# Designing a minibinder against L-fucose mutarotase

The target is L-fucose mutarotase from Pseudonocardiaceae, possibly one domain of the full protein.

Target sequence: MIRSVDPRLPPDVLFLLWAMGHGDEVAVVDSCYLVGQDGQLRGTVVQMGGADILQAVRAVLSAVQLDTSFVADPVRQVEHAESGPSCEVRRAVQVEVDDALGFRCSIAAVPHREFHEQVRNCYGLILTGDAREQGNFILRKGLDVTPSSVLSPNGQRSP

The binder is an 84-residue miniprotein that meets the target mainly through two helices.

Starting binder sequence: HNLSYDDMSNEEIREKVIRFARNTAEVFQARAKNSGRPVDFEQARARLRSFMEKMRDFFPGVFTEEEIDEIVDRIIEEMKEEQQ

Structure prediction before any mutation:
């Protein structure tokens, strides 16, 4: 089980993702995202300045399970115009999400003001080096994989 | 230029792990403040313990079981003191 984690993950990113619990969310944002403006991020900011959005999403998906048990849209993107470079990034991220899950899980769009509020409430934020301004995402962590914990309605399980 | 775990000393690993465990405590405190409810220390302890156990398993030989208990207990005590 230890060997399933990509050893190329920056340590701060891995530690962030593993400190998250079920239902916690992480934002993955481009280099143009204004951290701290108009409000305080309540979580931890970690740097992935050598990665683009797609590489950062792959890193997240390699270290956490997405929450497909309690929400319909564990991956969300800031809403952008239907044309332009954000469509390419969205399509590429959609492929990675579907591949990680083994089924289609559509990425929901969130209006700009609502998205910013959701980012402020994330457990943490991964700041990438991606110069494309329209690629910001939120990913919700699900349960660690154990067969019995999936069927337990009453509470937490020891992994 | 972001280094892999193979380039970190045991002390660097310990320092970062403890810092991220404290970040977890800060999230619990912020959520309690935003909800107007007291911190759920039982849940916080469970989350801190789970994180530390993952770190123990991923970095063999860096943490003992006794050290994990001490770190979790210390962070929980710090959280309780900050509620004063």

The target's site includes a helical stretch bearing Pro11, Asp12, Leu14, Phe15, Leu16, Trp18 and Ala19. Nearby are the loop residues Gly21, Arg42 and Tyr123 and the strand residues Asp24, Thr44 and Val46. All structures here, and the effects of every replacement, are computed rather than measured.

## Design 1: p.Ser4Thr

With p.Ser4Thr, the complex is predicted to form about as readily as with the starting binder, which remains the best design so far. Ser4, in the binder's opening loop, only grazes target Pro11, and threonine grazes Pro7 and Pro11. An extra methyl group probably matters little so near the edge.

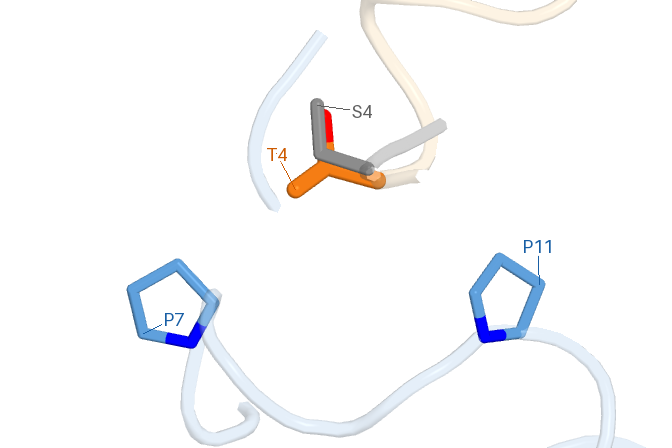
The p.Ser4Thr replacement near target Pro7 and Pro11, with the old side chain gray, the new one orange and target residues blue. Throughout, dashed lines are the polar contacts of just the one model drawn; the text goes by what most predictions agree on, which may be fewer bonds.

## Design 2: p.Met8Tyr and p.Arg47Lys

The binder with p.Met8Tyr and p.Arg47Lys is predicted to underperform the best design so far, and both are dropped. Loop residue Met8 ordinarily rests on target Pro11. Arg47, in helix 2, hydrogen-bonds to the backbone of target Ala19, lies against Gly21 and forms a salt bridge with Asp24. Lysine keeps the charge but offers fewer hydrogen-bonding directions. The variant has no reliable pose, however, and either replacement could be responsible.

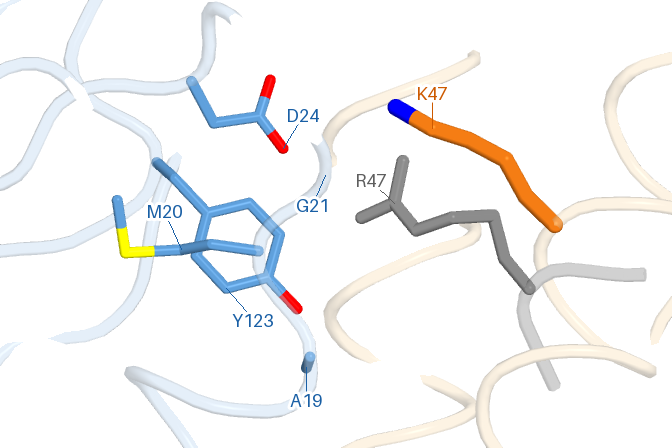
The p.Arg47Lys replacement beside target Ala19, Met20, Gly21, Asp24 and Tyr123.

## Design 3: p.Lys16His and p.Arg31Glu

Given p.Lys16His and p.Arg31Glu, predicted binding drops, so neither is kept. Both alter salt bridges from helix 1: Lys16 pairs with target Asp12 while touching Phe15, and Arg31 pairs with target Asp24. Histidine is mostly neutral, and glutamate could repel Asp24. These are only plausible costs, since the new pose is uncertain.

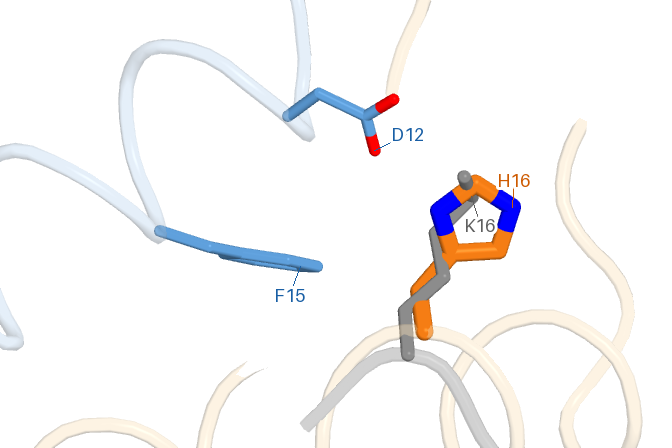
The p.Lys16His replacement beside target Asp12 and Phe15.

## Design 4: p.Tyr5Arg, p.Phe20Tyr and p.Ser50Pro

Introducing p.Tyr5Arg, p.Phe20Tyr and p.Ser50Pro lowers predicted affinity, and all are discarded. Loop residue Tyr5 normally covers target Pro11 and Leu14 and hydrogen-bonds to the Leu9 backbone. Phe20, in helix 1, sits against target Asp12, Phe15, Leu16 and Val46. Ser50 has no lasting target contact, but proline could distort helix 2. Without a dependable pose, the cause stays open.

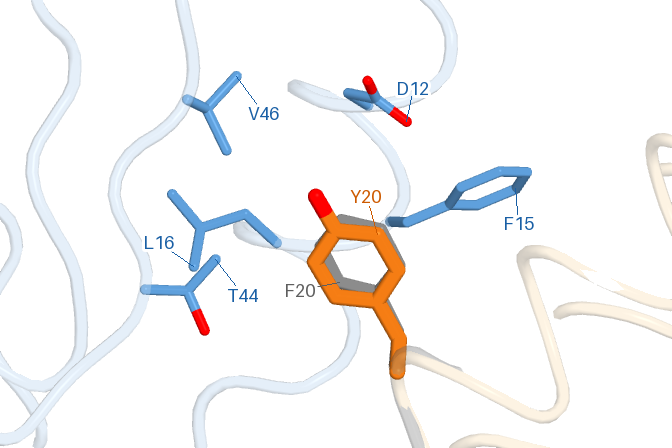
The p.Phe20Tyr replacement among target Asp12, Phe15, Leu16, Thr44 and Val46.

## Design 5: p.Phe20Tyr and p.Arg47Leu

Adding p.Phe20Tyr and p.Arg47Leu should weaken binding, so the starting binder stays. Tyr20 gains a hydrogen bond to the backbone of target Asp12 and keeps Phe15 and Leu16, but loses Val46. Leu47 still touches target Gly21, yet its hydrocarbon side chain cannot replace arginine's bonds to Ala19 and Asp24. Those losses may outweigh the new bond, though the two effects cannot be separated.

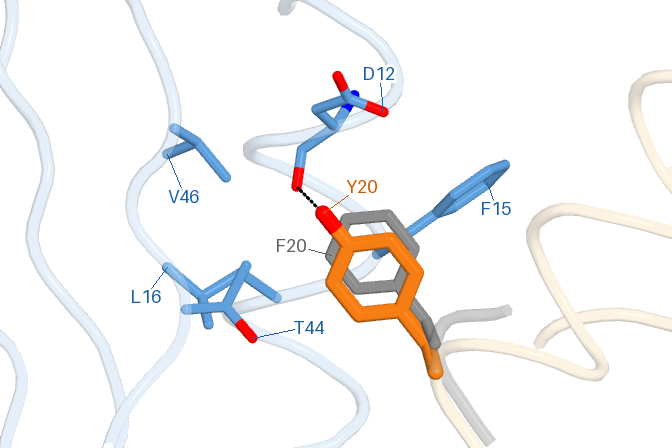
The p.Phe20Tyr replacement with target Asp12, Phe15, Leu16, Thr44 and Val46.

## Design 6: p.Arg47His

With p.Arg47His, the modelled complex forms less readily, and arginine stays. Histidine keeps the bond to the backbone of target Ala19 and touches Met20 and Gly21, but no longer engages Asp24. Binder Phe51 also loses contact with target Phe15. This single replacement suggests that reaching Asp24 is an important part of the job at position 47.

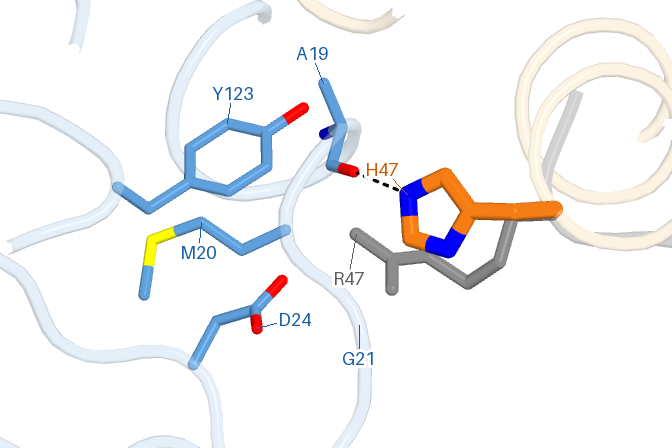
The p.Arg47His replacement beside target Ala19, Met20, Gly21, Asp24 and Tyr123.

## Design 7: p.Lys16Tyr and p.Phe20Asp

The binder with p.Lys16Tyr and p.Phe20Asp is predicted to fall far below the best design so far, and is set aside. Tyr16 cannot make lysine's salt bridge with target Asp12. Asp20 would put a negative charge near that same aspartate and remove a ring from target Phe15. Repulsion and lost packing are reasonable guesses, but no trustworthy pose is available to check them.

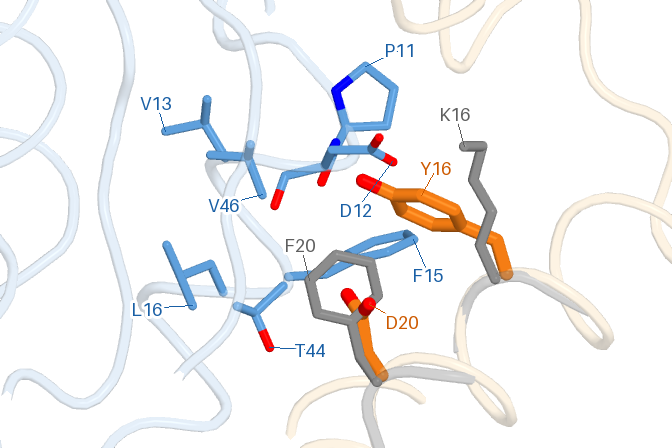
The p.Phe20Asp and p.Lys16Tyr replacements, laid onto the earlier design's pose, with target Pro11, Asp12, Val13, Phe15, Leu16, Thr44 and Val46.

## Design 8: p.Phe20His

Given p.Phe20His, predicted binding rises, and this becomes the best design so far. Histidine gives up contacts with target Leu16 and Val46, but still lies against Asp12 and Phe15 and now hydrogen-bonds to Asp12. Binder Lys16 also gains contact with target Pro11. A small polar ring seems to suit this spot because it serves both an acidic and an aromatic neighbor.

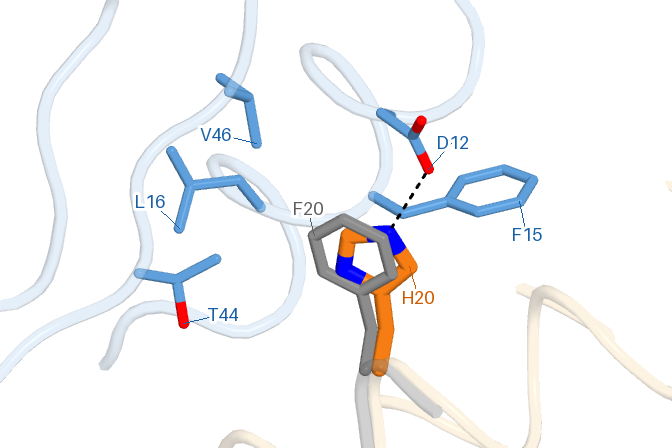
The p.Phe20His replacement among target Asp12, Phe15, Leu16, Thr44 and Val46.

## Design 9: p.Met55Gln

Introducing p.Met55Gln sharply decreases predicted affinity, so methionine stays. From helix 2, Met55 nestles against target Phe15 and Trp18. Glutamine is similar in length but ends in a polar amide, which is costly to bury without hydrogen-bond partners. The variant's pose is unresolved, but the result suggests that these rings need a hydrophobic partner.

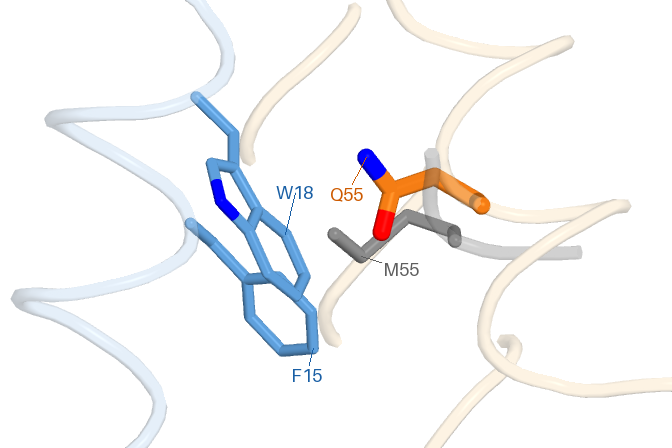
The p.Met55Gln replacement beside target Phe15 and Trp18.

## Design 10: p.Leu3Ile and p.Phe51Tyr

Adding p.Leu3Ile and p.Phe51Tyr should make binding much weaker, and neither is kept. In the opening loop, Leu3 rests on target Pro11, whereas isoleucine only brushes Pro7. In helix 2, Phe51 contacts target Phe15, Trp18 and Ala19, whereas tyrosine misses Phe15. Binder Tyr5 also loses its bond to target Leu9, and binder Lys16 leaves Pro11. The added hydroxyl may fit this nonpolar patch poorly, but Ile3 could also contribute.

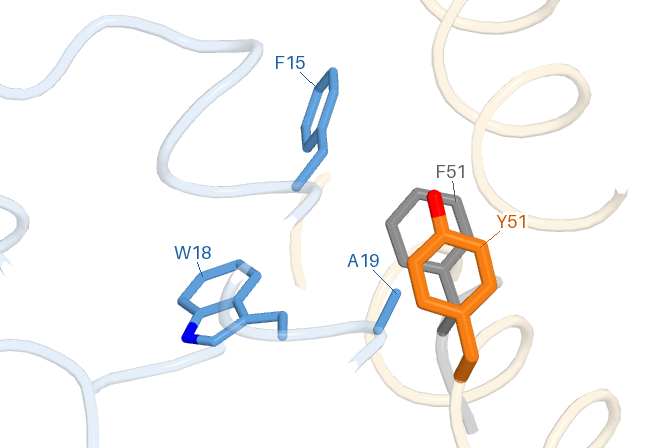
The p.Phe51Tyr replacement beside target Phe15, Trp18 and Ala19.

## Design 11: p.Arg19Lys

With p.Arg19Lys, the complex is expected to form about as readily, so the best design so far is unchanged. Arg19, in helix 1, forms a salt bridge with target Asp12, which lysine hardly reaches. Binder Tyr5 also loses its bond to target Leu9. The bridge appears dispensable, perhaps because other binder residues already engage Asp12.

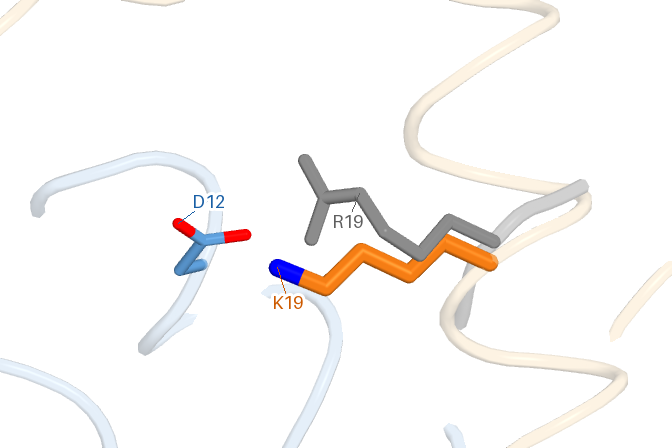
The p.Arg19Lys replacement near target Asp12.

## Design 12: p.Asp57Lys

The binder with p.Asp57Lys is predicted to outbind the best design so far and takes its place. Asp57, in helix 2, only skims target Ile2, and lysine makes no persistent target contact. Binder Tyr5 loses its bond to target Leu9. The contacts do not explain this gain.

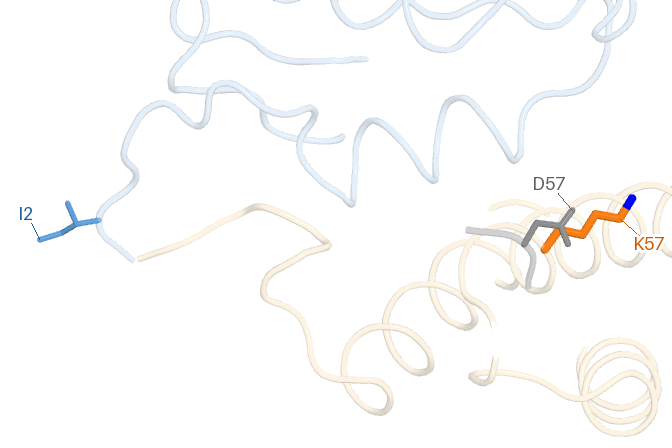
The p.Asp57Lys replacement with target Ile2.

## Design 13: p.Leu3Gln

Given p.Leu3Gln, predicted binding stays about level, and leucine is retained. In the best design so far, Leu3 makes only glancing contact with target Pro10 and Pro11, and glutamine just brushes Pro11. With so little contact, polarity seems to matter little here.

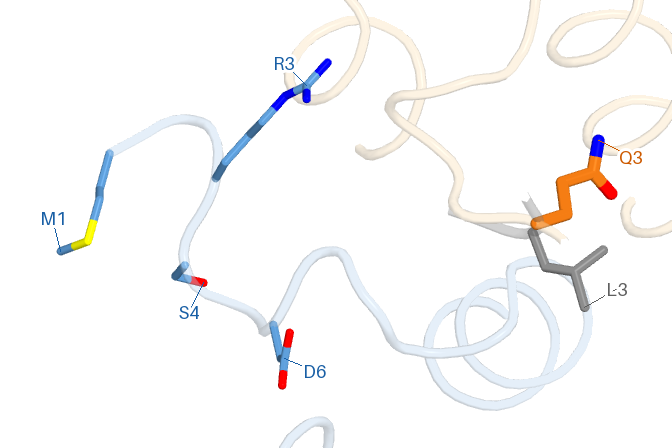
The p.Leu3Gln replacement with target Met1, Arg3, Ser4 and Asp6.

## Design 14: p.Arg47Tyr and p.Phe59Ser

Introducing p.Arg47Tyr and p.Phe59Ser greatly lowers predicted affinity, and both are dropped. A bulky tyrosine may be unable to reproduce arginine's bonds to target Ala19 and Asp24. Phe59, in the loop after helix 2, lies against target Phe15, and serine has no ring to offer it. The pose is unreliable, so either or both could be at fault.

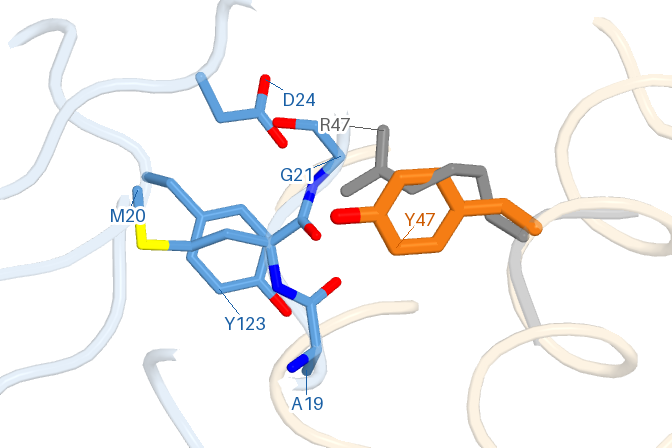
The p.Arg47Tyr replacement, laid onto the earlier design's pose, with target Ala19, Met20, Gly21, Asp24 and Tyr123.

## Design 15: p.Tyr5Val and p.Lys16Leu

Adding p.Tyr5Val and p.Lys16Leu should tighten binding, and both are carried forward. Val5 keeps target Pro11, gives up Leu14 and forms a backbone-to-backbone hydrogen bond with Pro7. Binder Leu16 forfeits the salt bridge with target Asp12 but still covers Pro11 and Phe15, while binder Phe59 gains target Trp18. Aliphatic side chains may fit this nonpolar surface better, although neither replacement can be credited alone.

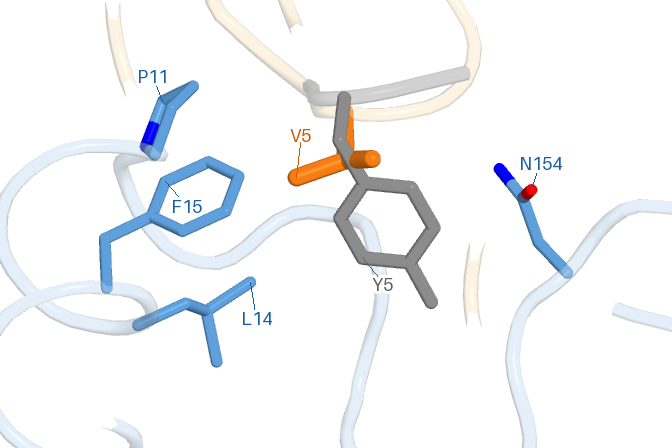
The p.Tyr5Val replacement, with the old binder laid onto the new pose, and target Pro11, Leu14, Phe15 and Asn154.

## Design 16: p.Gln29Leu, p.Arg47Gln and p.Phe58Glu

With p.Gln29Leu, p.Arg47Gln and p.Phe58Glu, the complex is predicted to form more readily, and all are kept. Position 29, in helix 1, has no stable target contact before or after. Gln47 preserves the contacts with target Ala19 and Gly21 and replaces the Asp24 salt bridge with a hydrogen bond. Glu58, in helix 2, keeps target Trp18 but loses Leu151.

Elsewhere, binder Asn23 gains a hydrogen bond to target Thr44. Binder Lys54 trades a bond to the backbone of target Trp18 for packing against that residue, and no longer lies near the like charge of target Lys141. The credit cannot be divided, but position 47 apparently can do without a charge when it reaches both polar partners.

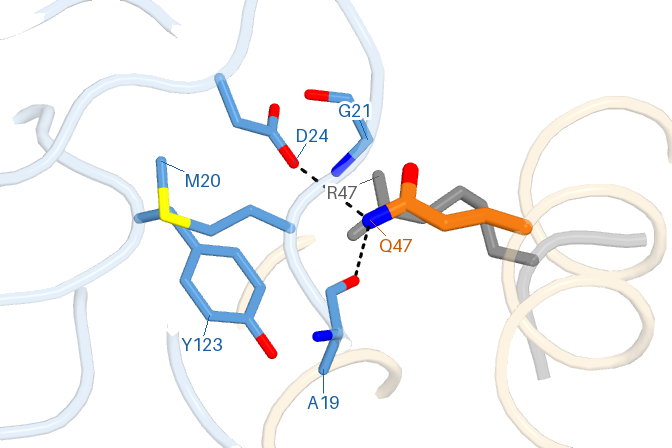
The p.Arg47Gln replacement beside target Ala19, Met20, Gly21, Asp24 and Tyr123.

## The final design

Design 16 is the best overall, with a confidently modelled interface and far better predicted binding than the start. It carries p.Tyr5Val, p.Lys16Leu, p.Phe20His, p.Gln29Leu, p.Arg47Gln, p.Asp57Lys and p.Phe58Glu.

Final binder sequence: HNLSVDDMSNEEIRELVIRHARNTAEVFLARAKNSGRPVDFEQARAQLRSFMEKMRKEFPGVFTEEEIDEIVDRIIEEMKEEQQ

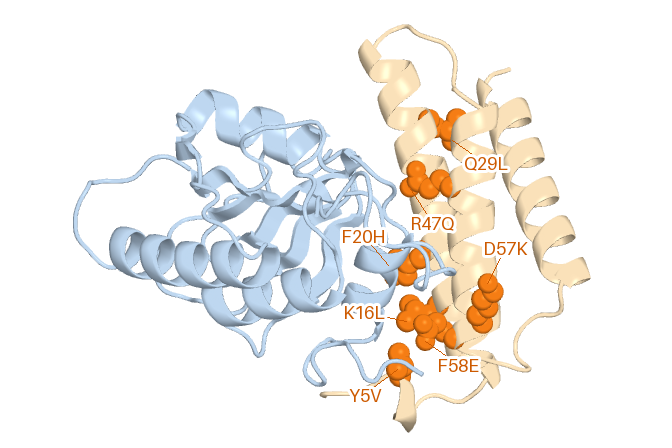
The whole final complex, with the target pale blue, the binder pale orange and side chains that differ from the start as orange spheres.

## What this target wants from a binder

The predictions favor hydrophobic cover for target Pro11, Phe15, Trp18 and Ala19. Binder Val5, Met8, Leu16 and Val17 supply it toward the Pro11 end, and Phe51, Met55 and Phe59 toward Trp18. Met55 has the clearest individual support.

Around this patch, the predictions favor well-placed hydrogen bonds: histidine at binder position 20 for target Asp12, and glutamine or arginine at 47 to span the Ala19 backbone and Asp24. Helix 1 completes the modelled interface, pairing Asn23 with target Thr44, Thr24 and Val27 with Tyr123, Arg31 with Asp24, and Asn34 with Arg42, though none of these is tested alone. Lysine is favored over aspartate at binder position 57 for unclear reasons, while positions 3, 4 and 19 tolerate the replacements tried singly.

The predictions argue against a polar amide at binder position 55 and a side chain at 47 that misses target Asp24. Less certainly, because they are tested only in combination, they disfavor acids at 20 or 31, proline within helix 2, and polar replacements for Phe51 or Phe59.